Mutating a nanobody against a Rho guanine nucleotide exchange factor 11 chimera

The target was a chimera of Rho guanine nucleotide exchange factor 11 and C-X-C chemokine receptor type 2.

Target sequence: MTGLVQRCVIIQKDQHGFGFTVSGDRIVLVQSVRPGGAAMKAGVKEGDRIIKVNGTMVTNSSHLEVVKLIKSGAYVALTLLGSSTSTTL

Starting nanobody, numbered sequentially along the chain: EVQLQESGGGLVQAGGSLRLSCAASGRTSSINSMGWFRQAPGKEREFVAEIRWSSGRTYYADSVKGRFTISRDNAKNTVYLQMNSLKPEDTAVYYCAAELRGSVDDYYWGQGTQVTVSS

Co-folded model of the target and the binder:
């Protein structure tokens, strides 16, 4: 439980999209991140929990509601809850 | 790579019932979730109901809870929306939506079906 850190990332859609998948019924987690894709470049990691999309709290939203919000523009700002481990090397 | 075909819309009197259908074709084995949104004139498209394909778990907007029921037929790759106790404020174009593999990039809409509830 300790070691989870909230952070915000901004993902700019590329020609292949945002490049991540999500899972979960009530808690939406990043399931996979495409190598070399926009989400990976923005620092999205597998296992991150999506808390907000573009400033909108989504912890009680349906899966389709979350996906609709993510797709609304050319970029998306995500508030993520994930591991605090980081390596400067 | 999924096509969605809505049907079942129409004109109905307040207090009545209507059943919408949305048939999916194409890469249907990848469907992760399907659901319904609606859009009244001059308003944003709003969430109505969702069914998660694998678990069967359902979600509803507060405005329709107790009146609408979403269900599915896996053999036909079809989702249904049973709408009971209809009110004039339910008048909208109803859109089917599908999301594949959990991918935020694989999200599809149908063309919409008009539901009109007269008082």
């Amino acid at each position: 439980m300790t070691g989870l850190v909230q952070r915000c990332v901004i993902i700019q859609k590329d020609q292949h999209g945002f490049g991540f998948t999500v899972s979960g019924d009530r808690i939406v987690l990043v399931q996979s991140v495409r190598p070399g894709g926009a989400a990976m470049k923005a620092g999205v990691k597998e296992g991150d929990r999506i808390i907000k999309v573009n400033g909108t709290m989504v912890t009680n939203s349906s899966h389709l509601e979350v996906v609709k919000l993510i797709k609304s523009g050319a970029y998306v700002a995500l508030t993520l809850l994930g591991s605090s481990t980081s390596t400067t090397l | 790579e999924v096509q969605l075909q809505e049907s079942g819309g129409g004109l109905v009197q307040a207090g009545g019932s209507l059943r919408l259908s949305c048939a999916a074709s194409g890469r249907t084995s990848s469907i992760n979730s399907m659901g319904w949104f609606r859009q009244a004139p001059g308003k944003e498209r709003e969430f109505v109901a969702e069914i998660r394909w694998s678990s069967g778990r359902t979600y509803y907007a507060d405005s329709v809870k107790g009146r609408f029921t979403i269900s599915r037929d896996n053999a036909k790759n079809t989702v249904y929306l049973q709408m009971n106790s209809l009110k004039p404020e339910d008048t909208a174009v109803y859109y089917c939506a599908a999301e594949l593999r959990g991918s935020v990039d694989d999200y599809y809409w149908g063309q919409g079906t008009q539901v009109t509830v007269s008082s």

All structures and binding effects described here were predicted by computation, and none was measured.

Step 1 made R52->I + S103->E in the nanobody. R52 in CDR2 had formed a salt bridge with target D25, while S103 in CDR3 had grazed target F20 and T21. The variant was predicted to bind far more weakly than the starting design, which remained the incumbent. No reliable pose emerged, plausibly in part because isoleucine could not replace the charge pair.

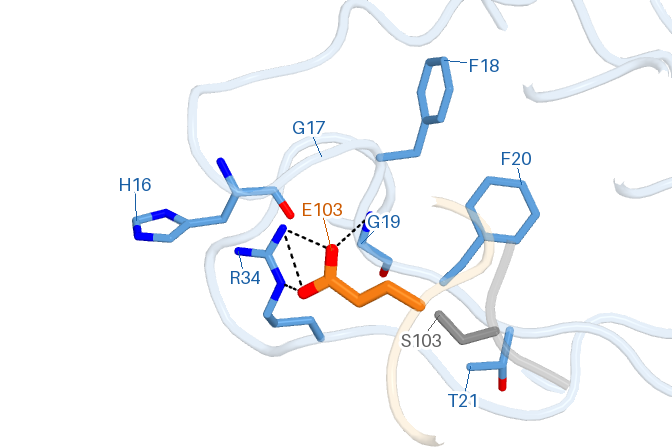
S103->E is shown near target F20, T21 and R34, with the old side chain gray, the new one orange and target residues blue. In every panel, a dashed line is a polar contact in that particular model; the text counts only contacts that most of the models share.

Step 2 tried E50->L + A97->T. E50 in CDR2 had hydrogen-bonded to target S62 and the backbone of H63 and L64, and A97 in CDR3 had brushed target L64. The modelled interface deteriorated sharply and the pair was dropped. The binding geometry became uncertain, perhaps because leucine left those polar groups without a partner.

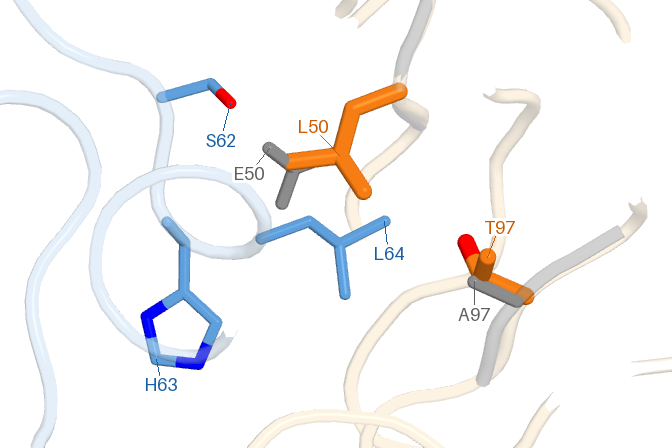
E50->L + A97->T is overlaid on the incumbent's pose beside target S62, H63 and L64.

Step 3 changed CDR1 with S33->I + G35->T. S33 had rested against target L64, which G35 had only just reached. These mutations were expected to reduce affinity greatly and were not kept. The nanobody could not be placed reliably; two branched side chains may have crowded the space around that leucine.

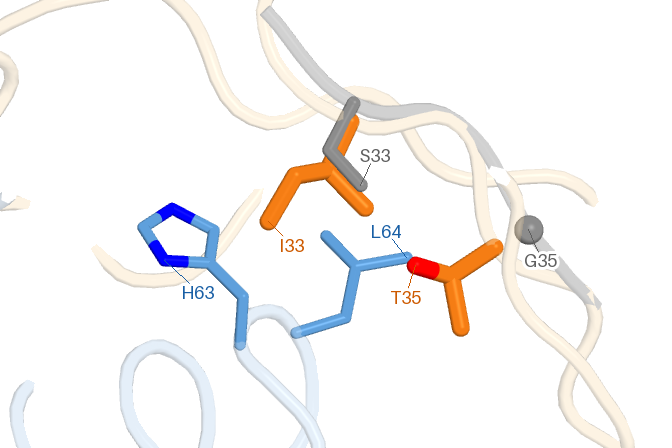
S33->I + G35->T is superimposed on the incumbent's pose near target H63 and L64.

Step 4 combined E50->L + R57->Y in CDR2, replacing the glutamate bonded to target S62, H63 and L64 and an arginine in faint contact with target D25. The variant was expected to be a weaker binder, so the incumbent stood. Its contacts were unresolved, but loss of the glutamate's hydrogen bonds was again a likely cost.

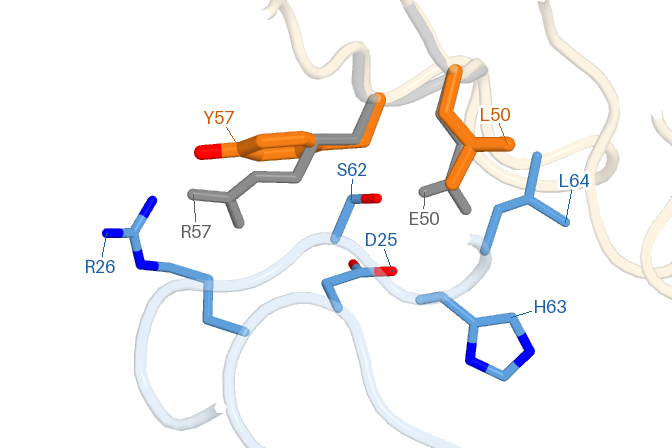
E50->L + R57->Y is laid over the incumbent's pose with target D25, R26 and S62 to L64.

Step 5 introduced G35->W + E99->K. G35 had lain at the edge of target L64, while E99 in CDR3 had hydrogen-bonded to target H63 and leaned on V67. Predicted binding was much weaker, and neither mutation was retained. No dependable complex was found. Tryptophan may have been too bulky, or lysine unsuited to a target helix already carrying K68 and K71.

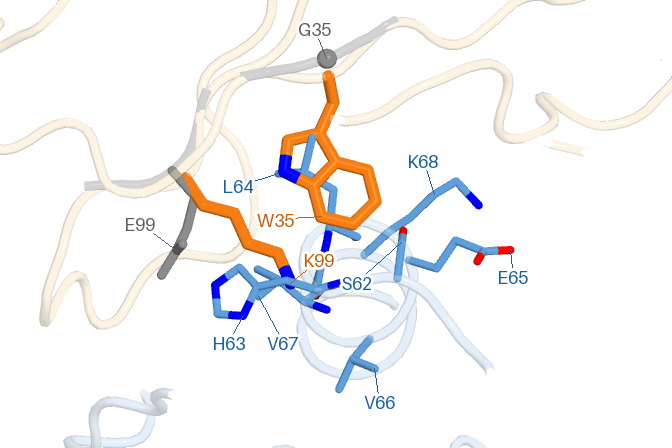
G35->W + E99->K is overlaid on the incumbent's pose along target S62 to K68.

In step 6, E50->Y + S103->D replaced the hydrogen-bond partner of target S62, H63 and L64 and the serine skimming target F20 and T21. A large reduction in affinity was expected, leaving the incumbent in place. The pose was uncertain, though a tyrosine ring seemed a poor substitute for a compact carboxylate accepting backbone hydrogen bonds.

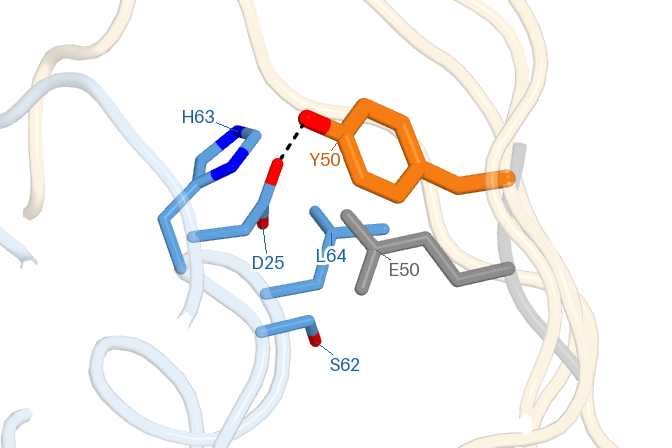
E50->Y appears with target D25, S62, H63 and L64.

Step 7 tested S55->R + G102->T. S55 in CDR2 had made no lasting contact, whereas G102 in CDR3 had shared a backbone hydrogen bond with target V22. The variant was predicted to bind more weakly and was set aside. It had no well-defined pose; glycine's small size or flexibility may have helped the loop lie along the target strand.

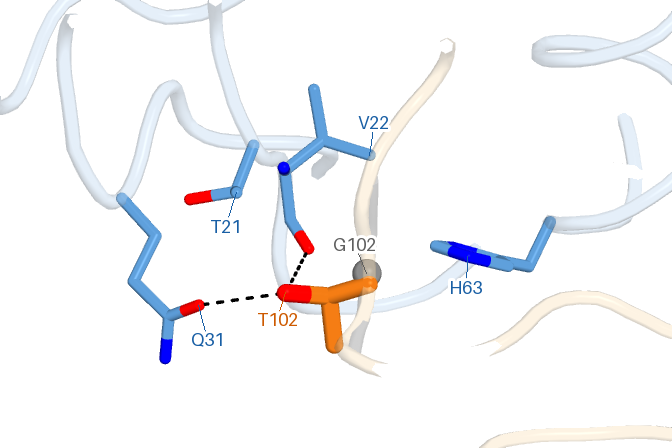
G102->T is drawn among target T21, V22, Q31 and H63.

Step 8 made Y59->N + E99->L. Y59 in CDR2 had lain against target D25, and E99 had contacted target H63 and V67. This variant was predicted to bind far more tightly and became the incumbent. L99 kept the V67 contact without the H63 hydrogen bond, and N59 met target S62. Nanobody S55 gained a hydrogen bond to target D25, nanobody E50 lost its bond to target S62, and nanobody V104 traded target V22 and I70 for V67. Leucine probably suited the nonpolar V67 better than a carboxylate did, although neither mutation was tested alone.

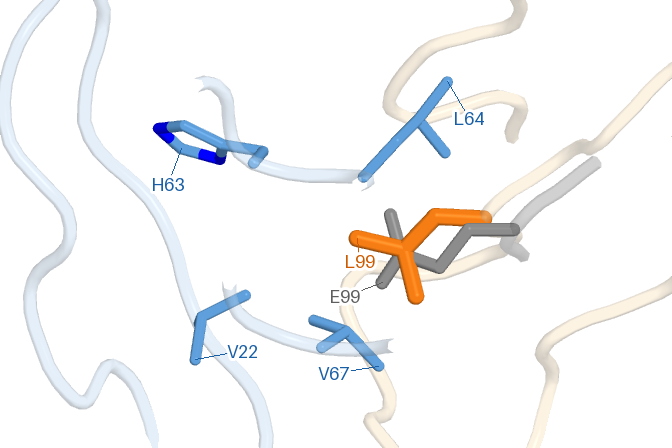
E99->L is shown beside target V22, H63, L64 and V67.

Step 9 applied R57->N + A97->S to the new incumbent, in which R57 lay against target D25 and R26 and A97 grazed target L64. The modelled interface deteriorated greatly, and the pair was discarded. No trustworthy pose remained. Asparagine lacked arginine's reach and charge near the aspartate, and serine added polarity beside a leucine, so either could have contributed.

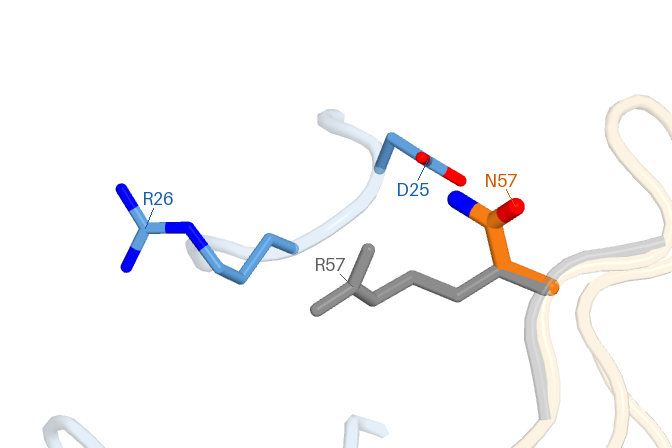
R57->N is superimposed on the incumbent's pose next to target D25 and R26.

Step 10 altered CDR3 with A98->I + L99->V. A98 had scarcely reached target L64, and L99 had pressed on target V67. The result was expected to be a much weaker binder and was not adopted. Both contacts survived, and nanobody V104 and D105 added packing against target I70 and F18, respectively. The contacts did not explain the decline.

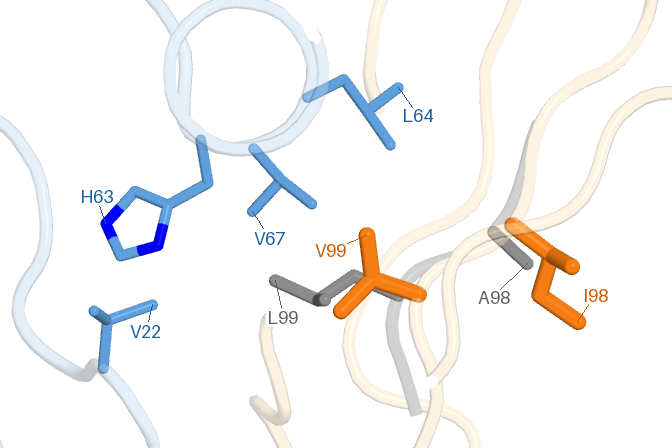
A98->I + L99->V appears near target V22, H63, L64 and V67.

Step 11 tried L99->M + S103->M, replacing the leucine against target V67 and the serine bordering target F20 and T21. The mutations were expected to reduce affinity severely, and the incumbent held. The complex could not be modelled with confidence. Long, flexible methionine may have fitted poorly at either site despite being hydrophobic.

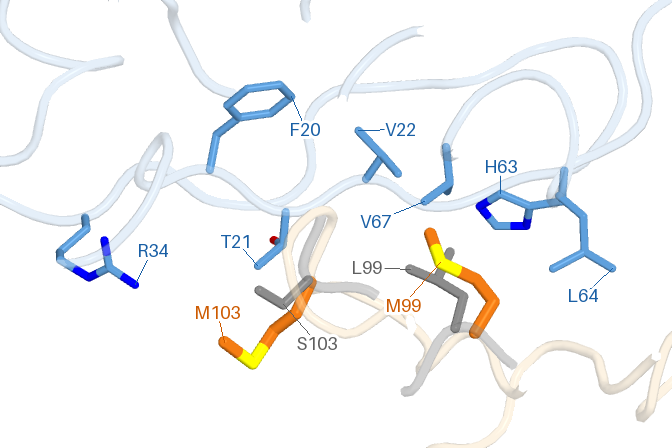
L99->M + S103->M is drawn with target F20, T21, H63 and V67.

Step 12 paired N32->K + G102->S. N32 in CDR1 had lightly touched target V22 and H63, and G102 had bonded to the V22 backbone. Much weaker binding was predicted, so neither was carried forward. S102 preserved the backbone bond, but K32 found no stable partner. Packing between nanobody E50 and target H63 disappeared, as did the bond from nanobody S55 to target D25. Other contacts formed, suggesting a shifted fit with no clear single cause.

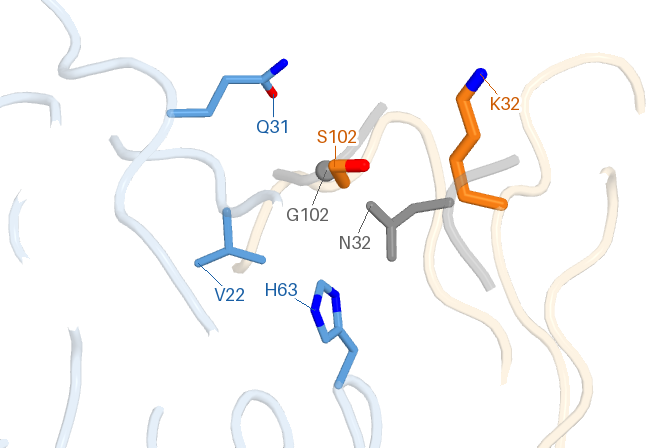
N32->K + G102->S is shown near target V22, Q31 and H63.

Step 13 made V104->L + D105->V in CDR3. V104 had nestled among target F18, F20 and V67 while pairing with the F20 backbone, and D105 had hydrogen-bonded to the backbone of target F18 and G19. The variant was predicted to bind far more weakly and was rejected. Its placement was unresolved. Leucine may have overfilled the hydrophobic site, and valine's side chain could not supply aspartate's hydrogen bonds.

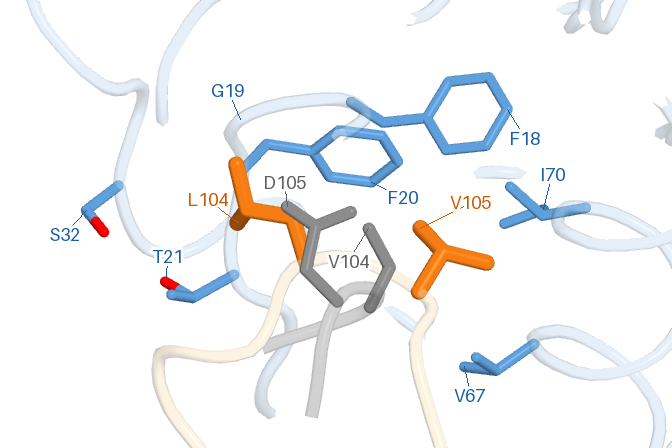
V104->L + D105->V is overlaid on the incumbent's pose by target F18, G19, F20, V67 and I70.

Step 14 tested S103->T + Y107->G. S103 had brushed target F20 and T21, while Y107 in CDR3 had covered target L64, V67, K68 and K71 and bonded to the L64 backbone. The modelled interface deteriorated markedly, and the incumbent stayed. No credible pose was obtained, probably because glycine removed a broad aromatic contact with the helix.

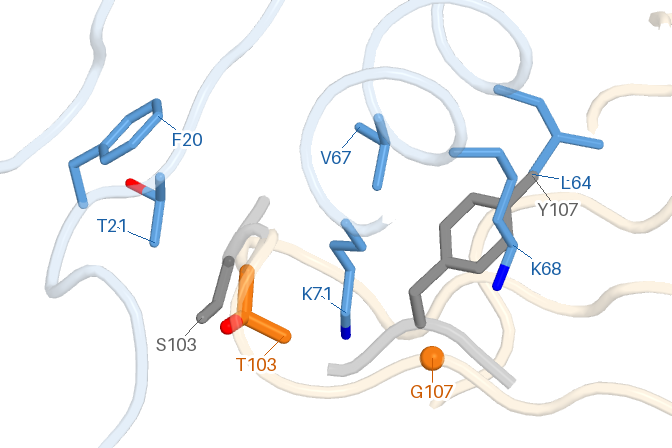
S103->T + Y107->G appears with target F20, T21, L64, V67, K68 and K71.

Step 15 introduced N59->Y + D106->E. N59 had sat against target S62, and D106 in CDR3 had lacked a persistent contact. The pair was expected to enhance affinity, and this variant became the incumbent. The restored tyrosine kept the S62 contact and hydrogen-bonded to target D25, which lost its bond to nanobody S55. Nanobody N32 and E50 gained hydrogen bonds to target H63 and S62, respectively. Tyrosine's reach may have helped by bridging two target segments. E106 made no steady contact, though an indirect contribution remained possible.

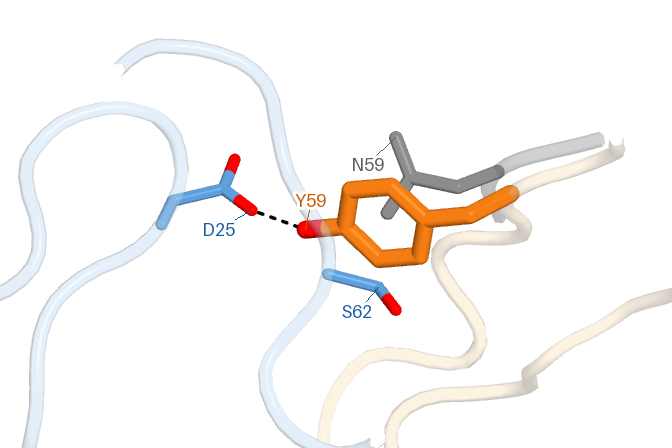
N59->Y is shown with target D25 and S62.

Step 16 applied S33->A + L99->R to that design, where S33 contacted target L64 and L99 contacted target V67. The variant was expected to be a far weaker binder and was dropped. Its binding mode was unclear, but a long, charged side chain beside the nonpolar valine was a plausible liability, as in step 5.

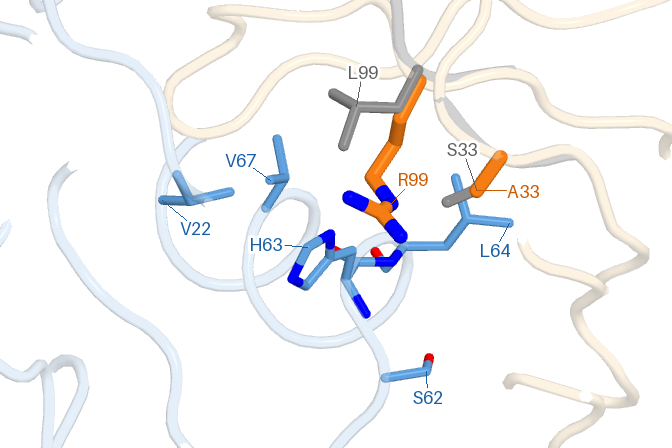
S33->A + L99->R is laid over the incumbent's pose near target H63, L64 and V67.

Step 17 made L99->E + R101->I. L99 had rested on target V67, and R101 in CDR3 had skirted target T21 and Q31. Predicted affinity fell steeply, so the incumbent was kept. E99 regained its hydrogen bond to target H63 and I101 remained peripheral, while nanobody R52 lost its bond to target G24 and nanobody A97 its packing on target L64. Together with step 8, this suggested that leucine was worth more than the glutamate's hydrogen bond, although R101->I could have shared the cost.

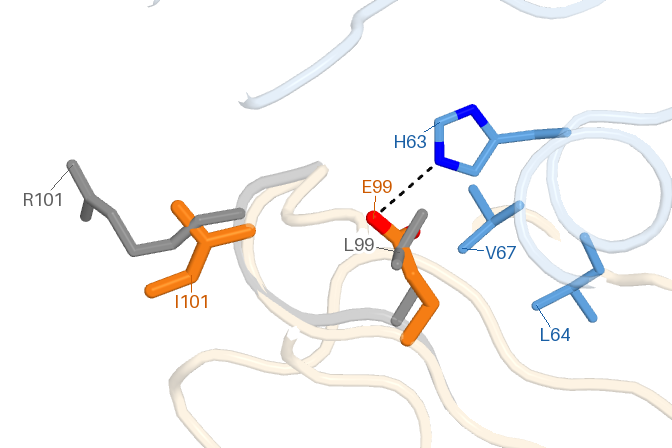
L99->E + R101->I is drawn with target H63, L64 and V67.

In step 18, S103->R + Y107->D replaced the serine near target F20 and T21 and the tyrosine spanning target L64, V67, K68 and K71. The pair was expected to reduce affinity greatly and was not retained. No pose could be trusted. Any attraction between aspartate and the target lysines apparently failed to offset losing the ring, adding the arginine, or both.

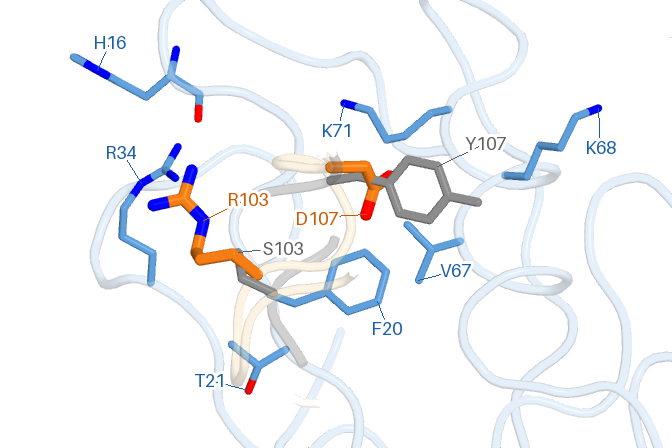
S103->R + Y107->D is superimposed on the incumbent's pose by target F20, T21, R34, K68 and K71.

Step 19 tried R52->Y + A98->H. R52 had formed a salt bridge with target D25, bonded to the G24 backbone and leaned on H63, while A98 had grazed target L64. The variant was predicted to bind much more weakly and was discarded. Y52 lay against target D25 and hydrogen-bonded to H63, and H98 stayed marginal. Nanobody Y59 gained bonds to the target backbone, but nanobody N32 lost its bond to target H63, and S33 and A97 their packing on target L64. The new hydrogen bonds probably could not repay these losses and the missing salt bridge.

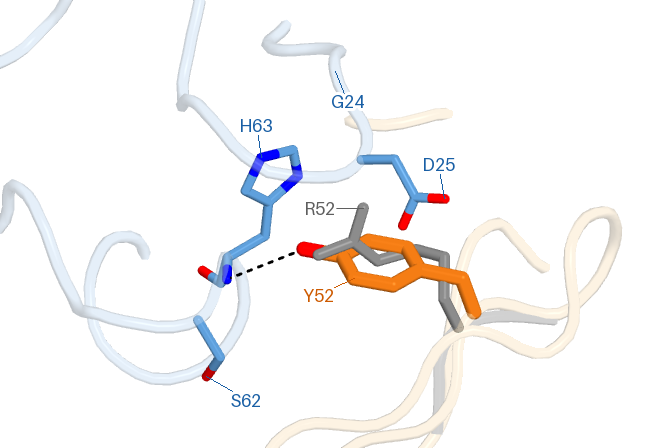
R52->Y appears beside target G24, D25, S62 and H63.

The best design overall came from step 15. With Y59 restored, it differed from the start only by E99->L + D106->E. Its interface was modelled with confidence, and it was predicted to bind far more tightly than the starting nanobody.

Final sequence: EVQLQESGGGLVQAGGSLRLSCAASGRTSSINSMGWFRQAPGKEREFVAEIRWSSGRTYYADSVKGRFTISRDNAKNTVYLQMNSLKPEDTAVYYCAALLRGSVDEYYWGQGTQVTVSS

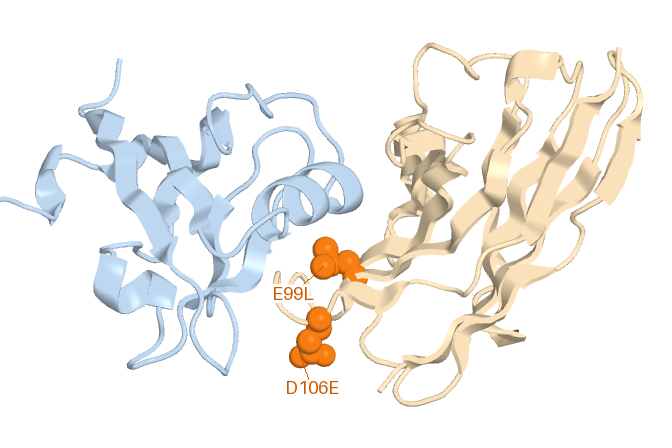
The whole final complex shows the target in pale blue and the nanobody in pale orange, with the side chains of E99->L + D106->E as orange spheres.

The predictions favored close, largely nonpolar coverage of the target helix at L64, V67 and K68, supplied by nanobody L99 and aromatic Y107 with the unmutated framework residues F37 and W109. Leucine was preferred at 99 over charged residues, valine and methionine. Along the target strand, they favored nanobody G102 and V104 pairing with the backbone of target V22 and F20, with the compact valine against target F18, F20 and V67. Next to it, the carboxylate of nanobody D105 bonded to the backbone of target F18 and G19 and formed a salt bridge with target R34.

In CDR2, the predictions favored matched polar groups: acidic E50 against target S62 and the H63 and L64 backbone, basic R52 and R57 around target D25, and Y59 reaching both D25 and S62. They disfavored variants that removed those charges or the Y107 ring, enlarged the small nanobody residues at 33, 35, 97, 98 or 102, or replaced S103. Because mutations always came in pairs, each single-position preference remained an inference.